Student: The target is a COMM domain-containing protein from Deuterostomia: MRFRFCGDLDCPDWVLAEISTLARISSVKMKLLCGQVIKDLLDDGIDYDKVAKLTSDAKFESGDIKASVAVLNFILSSAAKHDVDGESLSSELQQLGLPKEHTTGLCKSYEDKHAALQEKLKESSLRCKYIRIVPTENFLSVASLVVFEKQ

The starting nanobody is: QVQLQESGGGLVMTGGSLRLSCAVSGRTDDIFAVAWFRQAPGKEREFVSGMYVITGRTYSADSVKDRFTISRDKTKNTVYLQMNSLKPEDTAVYYCAASTDIYMGSISDESGYDYWGQGTQVTVSS

Here is the predicted structure of the unmutated complex.
């Protein structure tokens, strides 16, 4: 099944797997985490204290936060790259199994920053396509994953 | 381009343990997934265990999931396969593989892997 936010391709298996992880997080906490991922994508910095507090309260297993940050990074950046509006993104994420409460918060945050994300991604497309996943022990050092190549 | 070199294979008794290593060199920054596959004589190559680097999530074939563990040493660009409780049916050539494609399908599908090592022989005797 093809999705506009994936560039009219099938949703990657790793993304599908982590959508169920996002569904296990409360919709309020997921919206807060989404806000931090957007700040990171816009190079405004991530609030590591806030992210750590989310892990403390949610009793996440090791790696759940890292995986959630990674999949939110992909969803938001890929949706912006493909110029998907919030309504379309909400519909597609629900088809992938994300509950409506979760999609509402995510897509509102996305719509609020849609233009800024697109501008940031256009700037990044003028750089080397090798924006890197940095191998590190600390999830707070996870590099942004950008799915763009030079145009 | 990525180069992979396996090591650590050999002869081991049933019930024993062995740790395989995969040294990764070249353009390692692009690696999205790493995995171990194996091929026994006369059989098709099969998935053993894999890892998505960005998430750290690991997956293993049902036949090995409580006995084998994939891991990575972040500082040495090395991937490991820890094999415990070895059985004669684990006898095979073991291959390390890597993918740079974030849109790859299943981690267990060998067609998603662009880079392969030469393989290392593991022989489990009775």
């Amino acid at each position: 099944m093809r999705f506009r936010f994936c560039g009219d391709l099938d949703c990657p298996d790793w993304v599908l797997a982590e959508i169920s992880t996002l569904a296990r997080i409360s919709s309020v906490k997921m919206k807060l985490l989404c806000g931090q991922v957007i700040k990171d994508l816009l190079d405004d910095g991530i609030d590591y204290d806030k992210v750590a507090k989310l892990t403390s309260d949610a009793k996440f297993e090791s790696g759940d936060i890292k995986a959630s940050v990674a999949v939110l990074n992909f969803i938001l950046s890929s949706a912006a790259k493909h110029d998907v509006d919030g309504e379309s993104l909400s519909s597609e994420l629900q088809q992938l199994g994300l509950p409506k409460e979760h999609t509402t918060g995510l897509c509102k945050s996305y719509e609020d920053k849609h233009a800024a994300l697109q501008e940031k991604l256009k700037e990044s497309s003028l750089r080397c396509k090798y924006i890197r996943i940095v191998p590190t022990e600390n999830f707070l050092s996870v590099a942004s994953l950008v799915v763009f190549e030079k145009q | 381009q990525v180069q992979l070199q396996e090591s650590g294979g050999g002869l081991v008794m049933t019930g024993g343990s062995l740790r395989l290593s995969c040294a990764v060199s070249g353009r390692t920054d692009d690696i999205f997934a790493v995995a171990w596959f194996r091929q026994a004589p006369g059989k098709e190559r099969e998935f053993v265990s894999g890892m998505y680097v960005i998430t750290g999530r690991t997956y293993s074939a049902d036949s090995v999931k409580d006995r084998f563990t994939i891991s990575r040493d972040k500082t040495k660009n090395t991937v490991y396969l820890q094999m415990n409780s070895l059985k004669p049916e684990d006898t095979a050539v073991y291959y390390c593989a890597a993918s740079t494609d974030i849109y790859m399908g299943s981690i267990s599908d060998e067609s998603g892997y662009d880079y392969w090592g030469q393989g290392t022989q593991v022989t489990v005797s009775s």

Tutor: The structures and binding effects here come from a prediction model, so they are presumably sensible estimates, but none is a measurement.

Student: Numbering sequentially along each chain, what does Gly105Phe do in the binder's CDR3? The glycine only grazes target Asp13.

Tutor: It is predicted to improve binding and becomes the parent sequence. The binder shifts, and Phe105 packs against target Asp10 and forms a backbone-to-backbone hydrogen bond with Asp13. Binder Tyr103 also reaches target His82, though Ile102 leaves target Trp14. Replacing a flexible glycine may steady the loop.

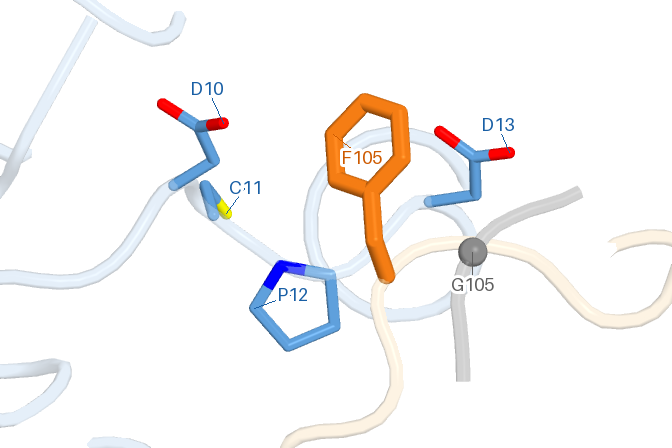
Gly105Phe near Asp10 and Asp13, with the old side chain gray, the new one orange and target residues blue. Each close-up shows one of several predicted models, with close polar atoms joined by dashes; only those that persist from model to model count as bonds in the text.

Student: What about Arg57Leu with Asp101Glu? In CDR2, Arg57 forms salt bridges with target Glu18 and Asp64, while Asp101 in CDR3 has no steady contact.

Tutor: This variant is a far poorer predicted binder, with no reliable pose. Leucine cannot pair with those acids, a plausible cause, although Glu101 may contribute.

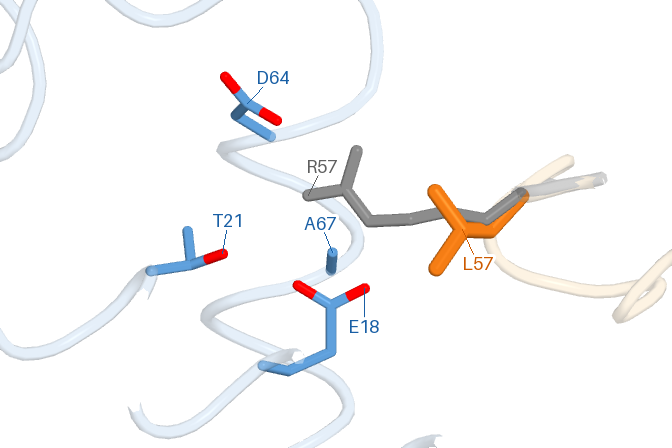
Arg57Leu laid onto the parent's pose, near target Glu18 and Asp64.

Student: And Asp101Glu with Tyr103Trp? The tyrosine packs against target Cys6, Leu9, Phe74 and His82 and hydrogen-bonds to Ser78.

Tutor: Predicted binding suffers badly. Trp103 keeps much of the packing but loses Leu9 and the hydrogen bond, while Glu101 makes no steady contact. The site may need tyrosine's shape and hydroxyl.

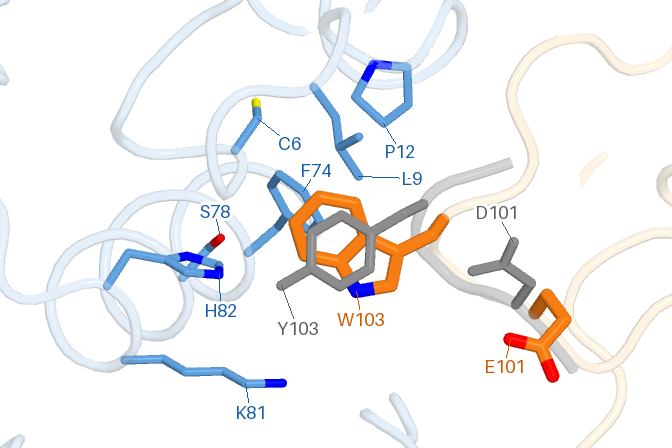
Tyr103Trp and Asp101Glu, with target Cys6, Leu9, Phe74, Ser78 and His82.

Student: How does Phe32Ala with Ile54Pro fare? Phe32 in CDR1 rests on target Trp14, and Ile54 in CDR2 on Ala70.

Tutor: It is a poorer predicted binder. Ala32 loses its contact, and Pro54 only brushes target Trp14, Lys66 and Ala70. Thinner hydrophobic packing at either position could be responsible.

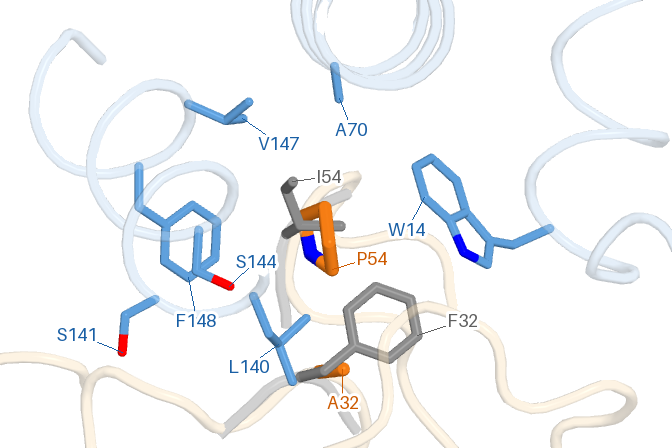
Ile54Pro and Phe32Ala, with target Trp14 and Ala70.

Student: Suppose Ile54Tyr replaces that Ala70 contact, alongside Asp30Gly at a CDR1 position with no steady partner?

Tutor: The pair is predicted to impair binding severely. Tyr54 lies against target Leu145 instead, and in the shifted pose binder Thr55 loses Trp14 while Tyr103 loses Cys6 and Leu9. The ring may be too bulky for the space beside Ala70.

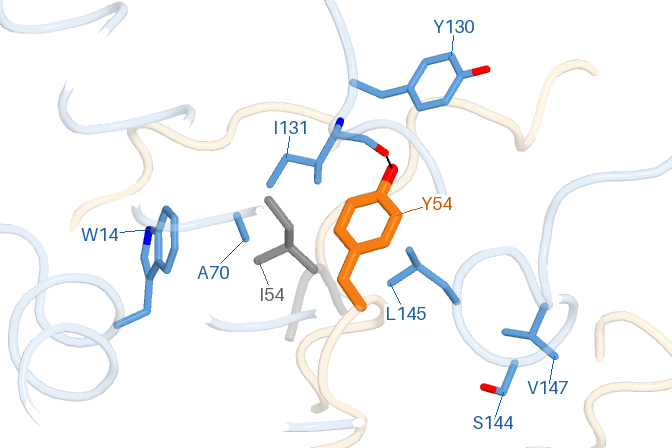
Ile54Tyr among target Trp14, Ala70 and Leu145.

Student: What does Tyr103Thr do alone, at the position touching target Cys6, Leu9, Phe74, Ser78 and His82?

Tutor: It makes a much poorer predicted binder. Thr103 merely skims target Pro12. Threonine has a hydroxyl too, but apparently lacks the length to reach Ser78 and the ring to cover this patch.

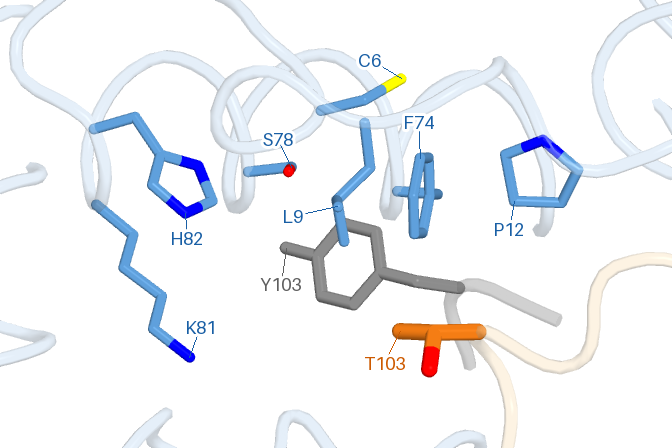
Tyr103Thr with target Pro12, Phe74, Ser78 and His82.

Student: What about Ile31Thr with Ile102Ser? Ile31 in CDR1 has no steady contact, and Ile102 in CDR3 packs against target Phe74 and Phe148.

Tutor: This is a better predicted binder, and both mutations enter the parent sequence. Ser102 still touches Phe74 and makes a backbone hydrogen bond to target Trp14, though binder Ser106 loses its bond to Asp13. A smaller side chain may let the loop settle closer. Thr31 has no steady partner, but could still contribute.

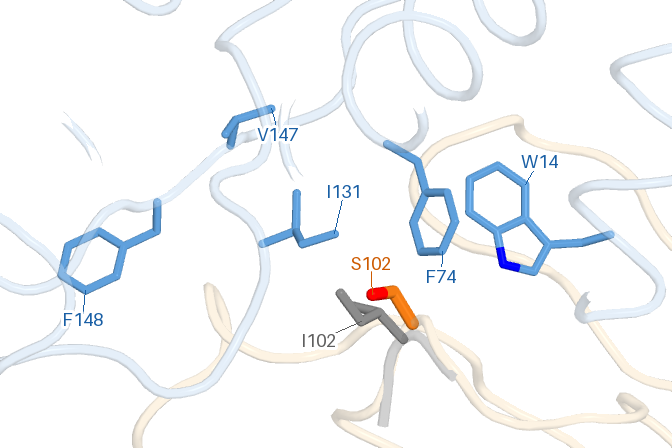
Ile102Ser with target Trp14, Phe74 and Phe148.

Student: And Asp29Ile with Phe32Ile in CDR1? Only Phe32 has a steady partner, target Trp14.

Tutor: Binding is predicted to be far weaker, and the placement becomes uncertain. A branched side chain may fit the flat tryptophan less well than a ring does, or Ile29 may disturb the loop.

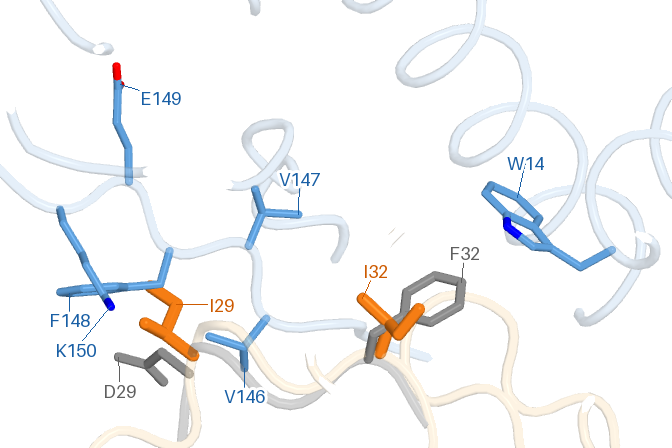
Asp29Ile and Phe32Ile laid onto the parent's pose, near target Trp14 and Phe148.

Student: How about Ile54Tyr with Tyr103Ala? Ile54 now touches target Ala70 and Ile133, and Tyr103 holds Cys6, Phe74, Ser78 and His82.

Tutor: The result is a far poorer predicted binder without a dependable pose. It probably combines crowding at 54 with an emptied site at 103.

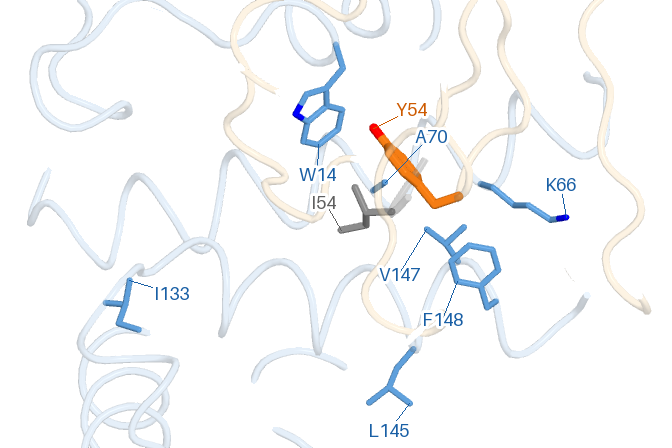
Ile54Tyr near target Ala70 and Ile133.

Student: What happens with Tyr52Ile and Asp101Met? Tyr52 in CDR2 packs against target Trp14, and Asp101 still lacks a steady partner.

Tutor: They are predicted to impair binding heavily, and no clear arrangement emerges. Losing a ring beside Trp14 may matter, but Asp101 could also be shaping CDR3 from within.

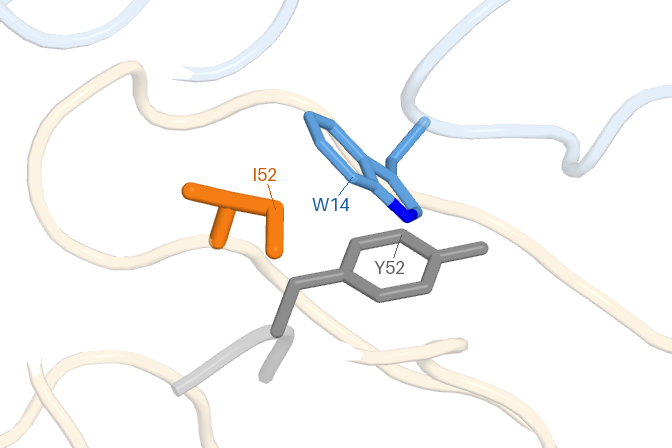
Tyr52Ile beside target Trp14.

Student: And Val53Ile with Tyr103Val? Val53 in CDR2 has no steady contact, whereas Tyr103 has its packing around target Phe74 and its bond to Ser78.

Tutor: This is a much poorer predicted binder, and its position is unresolved. Valine is short and has no hydroxyl, so it is the likelier culprit, given the threonine result.

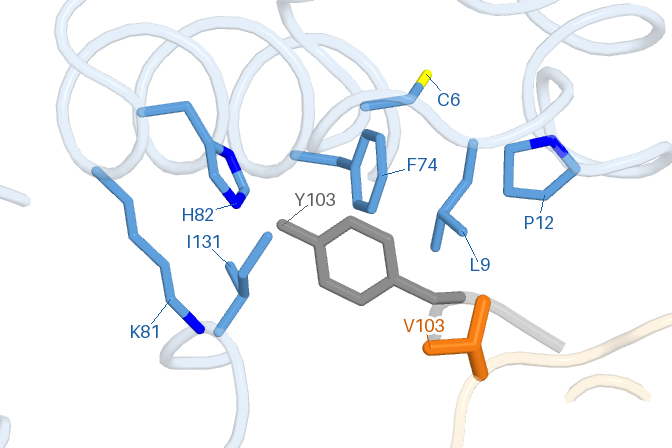
Tyr103Val laid onto the parent's pose, near target Cys6, Phe74 and His82.

Student: What does Ile54Trp do by itself, where isoleucine meets target Ala70 and Ile133?

Tutor: It sharply impairs predicted binding. Trp54 moves onto target Lys66 and Ala67. Binder Thr55 loses Trp14 and Ala67, and Arg57 loses its salt bridge to Asp64. Despite some new packing elsewhere, the large ring seems to dislodge its neighbors.

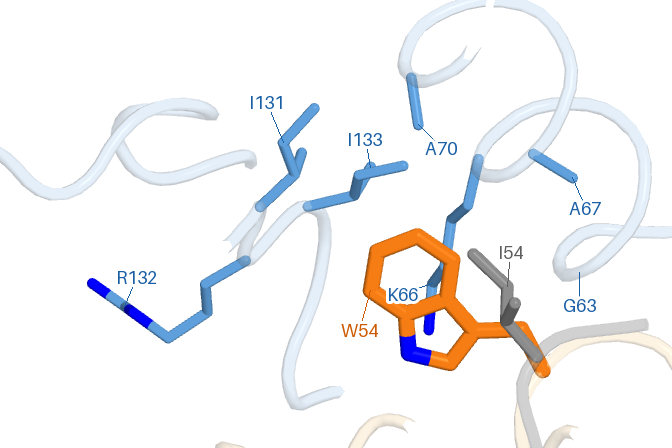
Ile54Trp with the old binder laid onto the new pose, near target Lys66, Ala67 and Ala70.

Student: What about Arg27His with Thr55Pro? Arg27 in CDR1 has no steady contact, and Thr55 in CDR2 sits against target Trp14 and Ala67.

Tutor: Predicted binding falls steeply, with no trustworthy pose. Proline restricts the backbone and removes its amide hydrogen, which could distort CDR2, though His27 cannot be excluded.

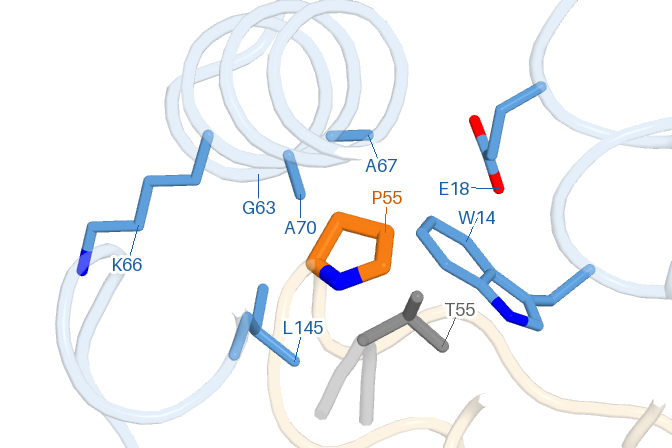
Thr55Pro near target Trp14 and Ala67.

Student: And Thr55Ile with Arg57Ser? Besides Thr55's packing, that involves Arg57's salt bridges to target Glu18 and Asp64 and its hydrogen bond to Thr21.

Tutor: It is a far poorer predicted binder that cannot be placed with confidence. Serine lacks arginine's charge and reach, and isoleucine may crowd the spot beside target Ala67.

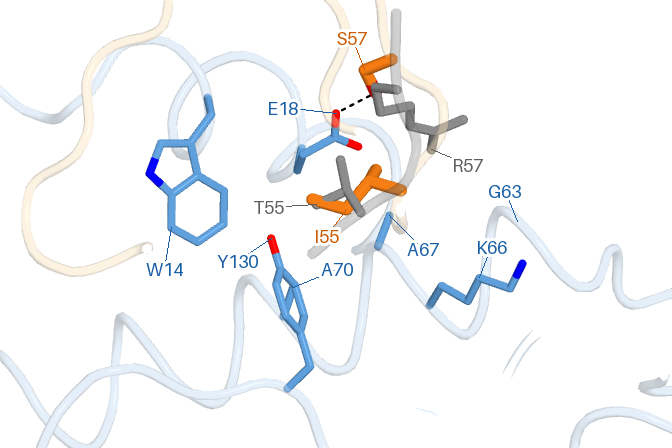
Thr55Ile and Arg57Ser with target Trp14, Glu18 and Ala67.

Student: How do Phe32Leu and Phe105Gly fare? Phe32 touches target Trp14, while Phe105 packs against Asp10 and bonds to the Asp13 backbone.

Tutor: Together they are predicted to impair binding greatly. Leu32 still meets Trp14 and Gly105 keeps the backbone bond, but the Asp10 contact goes, and binder Thr55 slips off Trp14. A looser CDR3, the missing ring at 32, or both may be responsible.

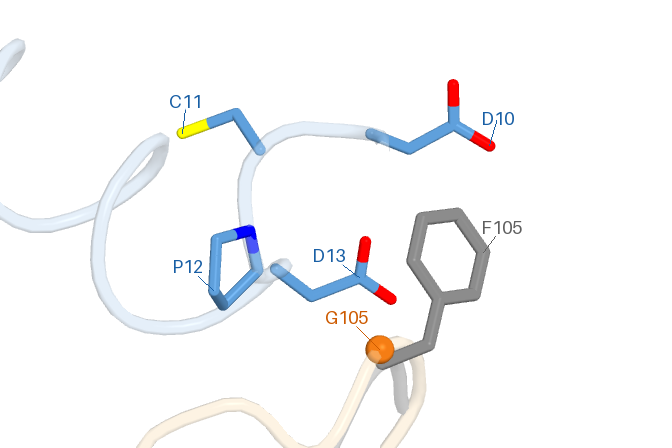
Phe105Gly beside target Asp10 and Asp13.

Student: What about Ile54Val with Phe105Ala? The old residues touch target Ala70 and Ile133, and Asp10 and Asp13, respectively.

Tutor: This variant is a better predicted binder and becomes the parent sequence. Val54 packs against target Ala70 and Arg132, Ala105 keeps the backbone bond, and binder Ser106 regains its hydrogen bond to Asp13. The ring at 105 looks dispensable, perhaps because alanine restrains the loop enough, but neither mutation can be credited alone.

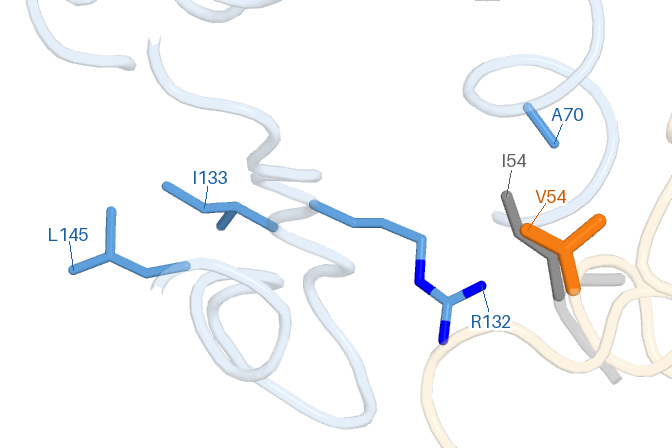
Ile54Val with target Ala70, Arg132 and Ile133.

Student: And Tyr52Gly with Thr55Tyr? Both old residues touch target Trp14, and Thr55 also touches Ala67.

Tutor: Binding is predicted to be much worse, with no settled pose. Glycine probably leaves a gap beside Trp14, while tyrosine may be too large against the target helix bearing Ala67.

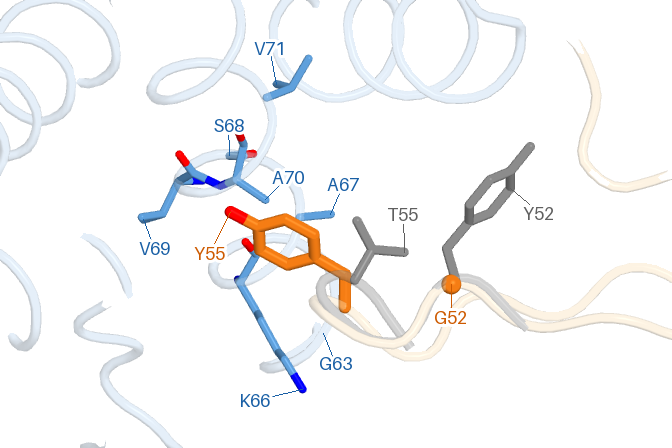
Thr55Tyr and Tyr52Gly laid onto the parent's pose, near target Lys66, Ala67 and Ala70.

Student: Which design comes out best overall?

Tutor: The one carrying Ile31Thr, Ile54Val, Ile102Ser and Gly105Ala relative to the start. It is a far better predicted binder, with a confidently modelled interface: QVQLQESGGGLVMTGGSLRLSCAVSGRTDDTFAVAWFRQAPGKEREFVSGMYVVTGRTYSADSVKDRFTISRDKTKNTVYLQMNSLKPEDTAVYYCAASTDSYMASISDESGYDYWGQGTQVTVSS

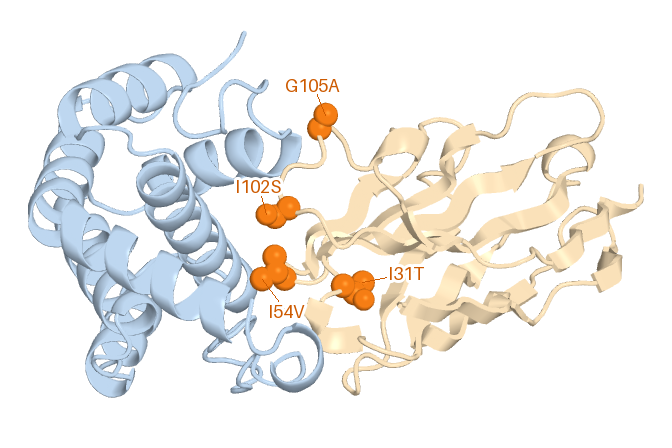
The final complex, with the target pale blue, the binder pale orange and side chains that differ from the start as orange spheres.

Student: So what does this target want from a binder?

Tutor: The predictions favor enclosing target Trp14 with aromatic Phe32 and Tyr52 and a compact Thr55. They favor tyrosine at 103, covering target Cys6, Leu9, Phe74 and His82 and hydrogen-bonding to Ser78, and a long, positive Arg57 reaching target Glu18 and Asp64.

Small side chains suit the positions around these anchors: valine at 54 against target Ala70, serine at 102 with its backbone bonded to Trp14, and alanine at 105 with Ser106, both bonding to Asp13.

The predictions argue against large rings at 54, shortening Tyr103, removing the charge at 57, stripping the rings beside Trp14, and probably glycine at 105. The evidence is firmest for 54 and 103, since most other preferences rest on paired mutations.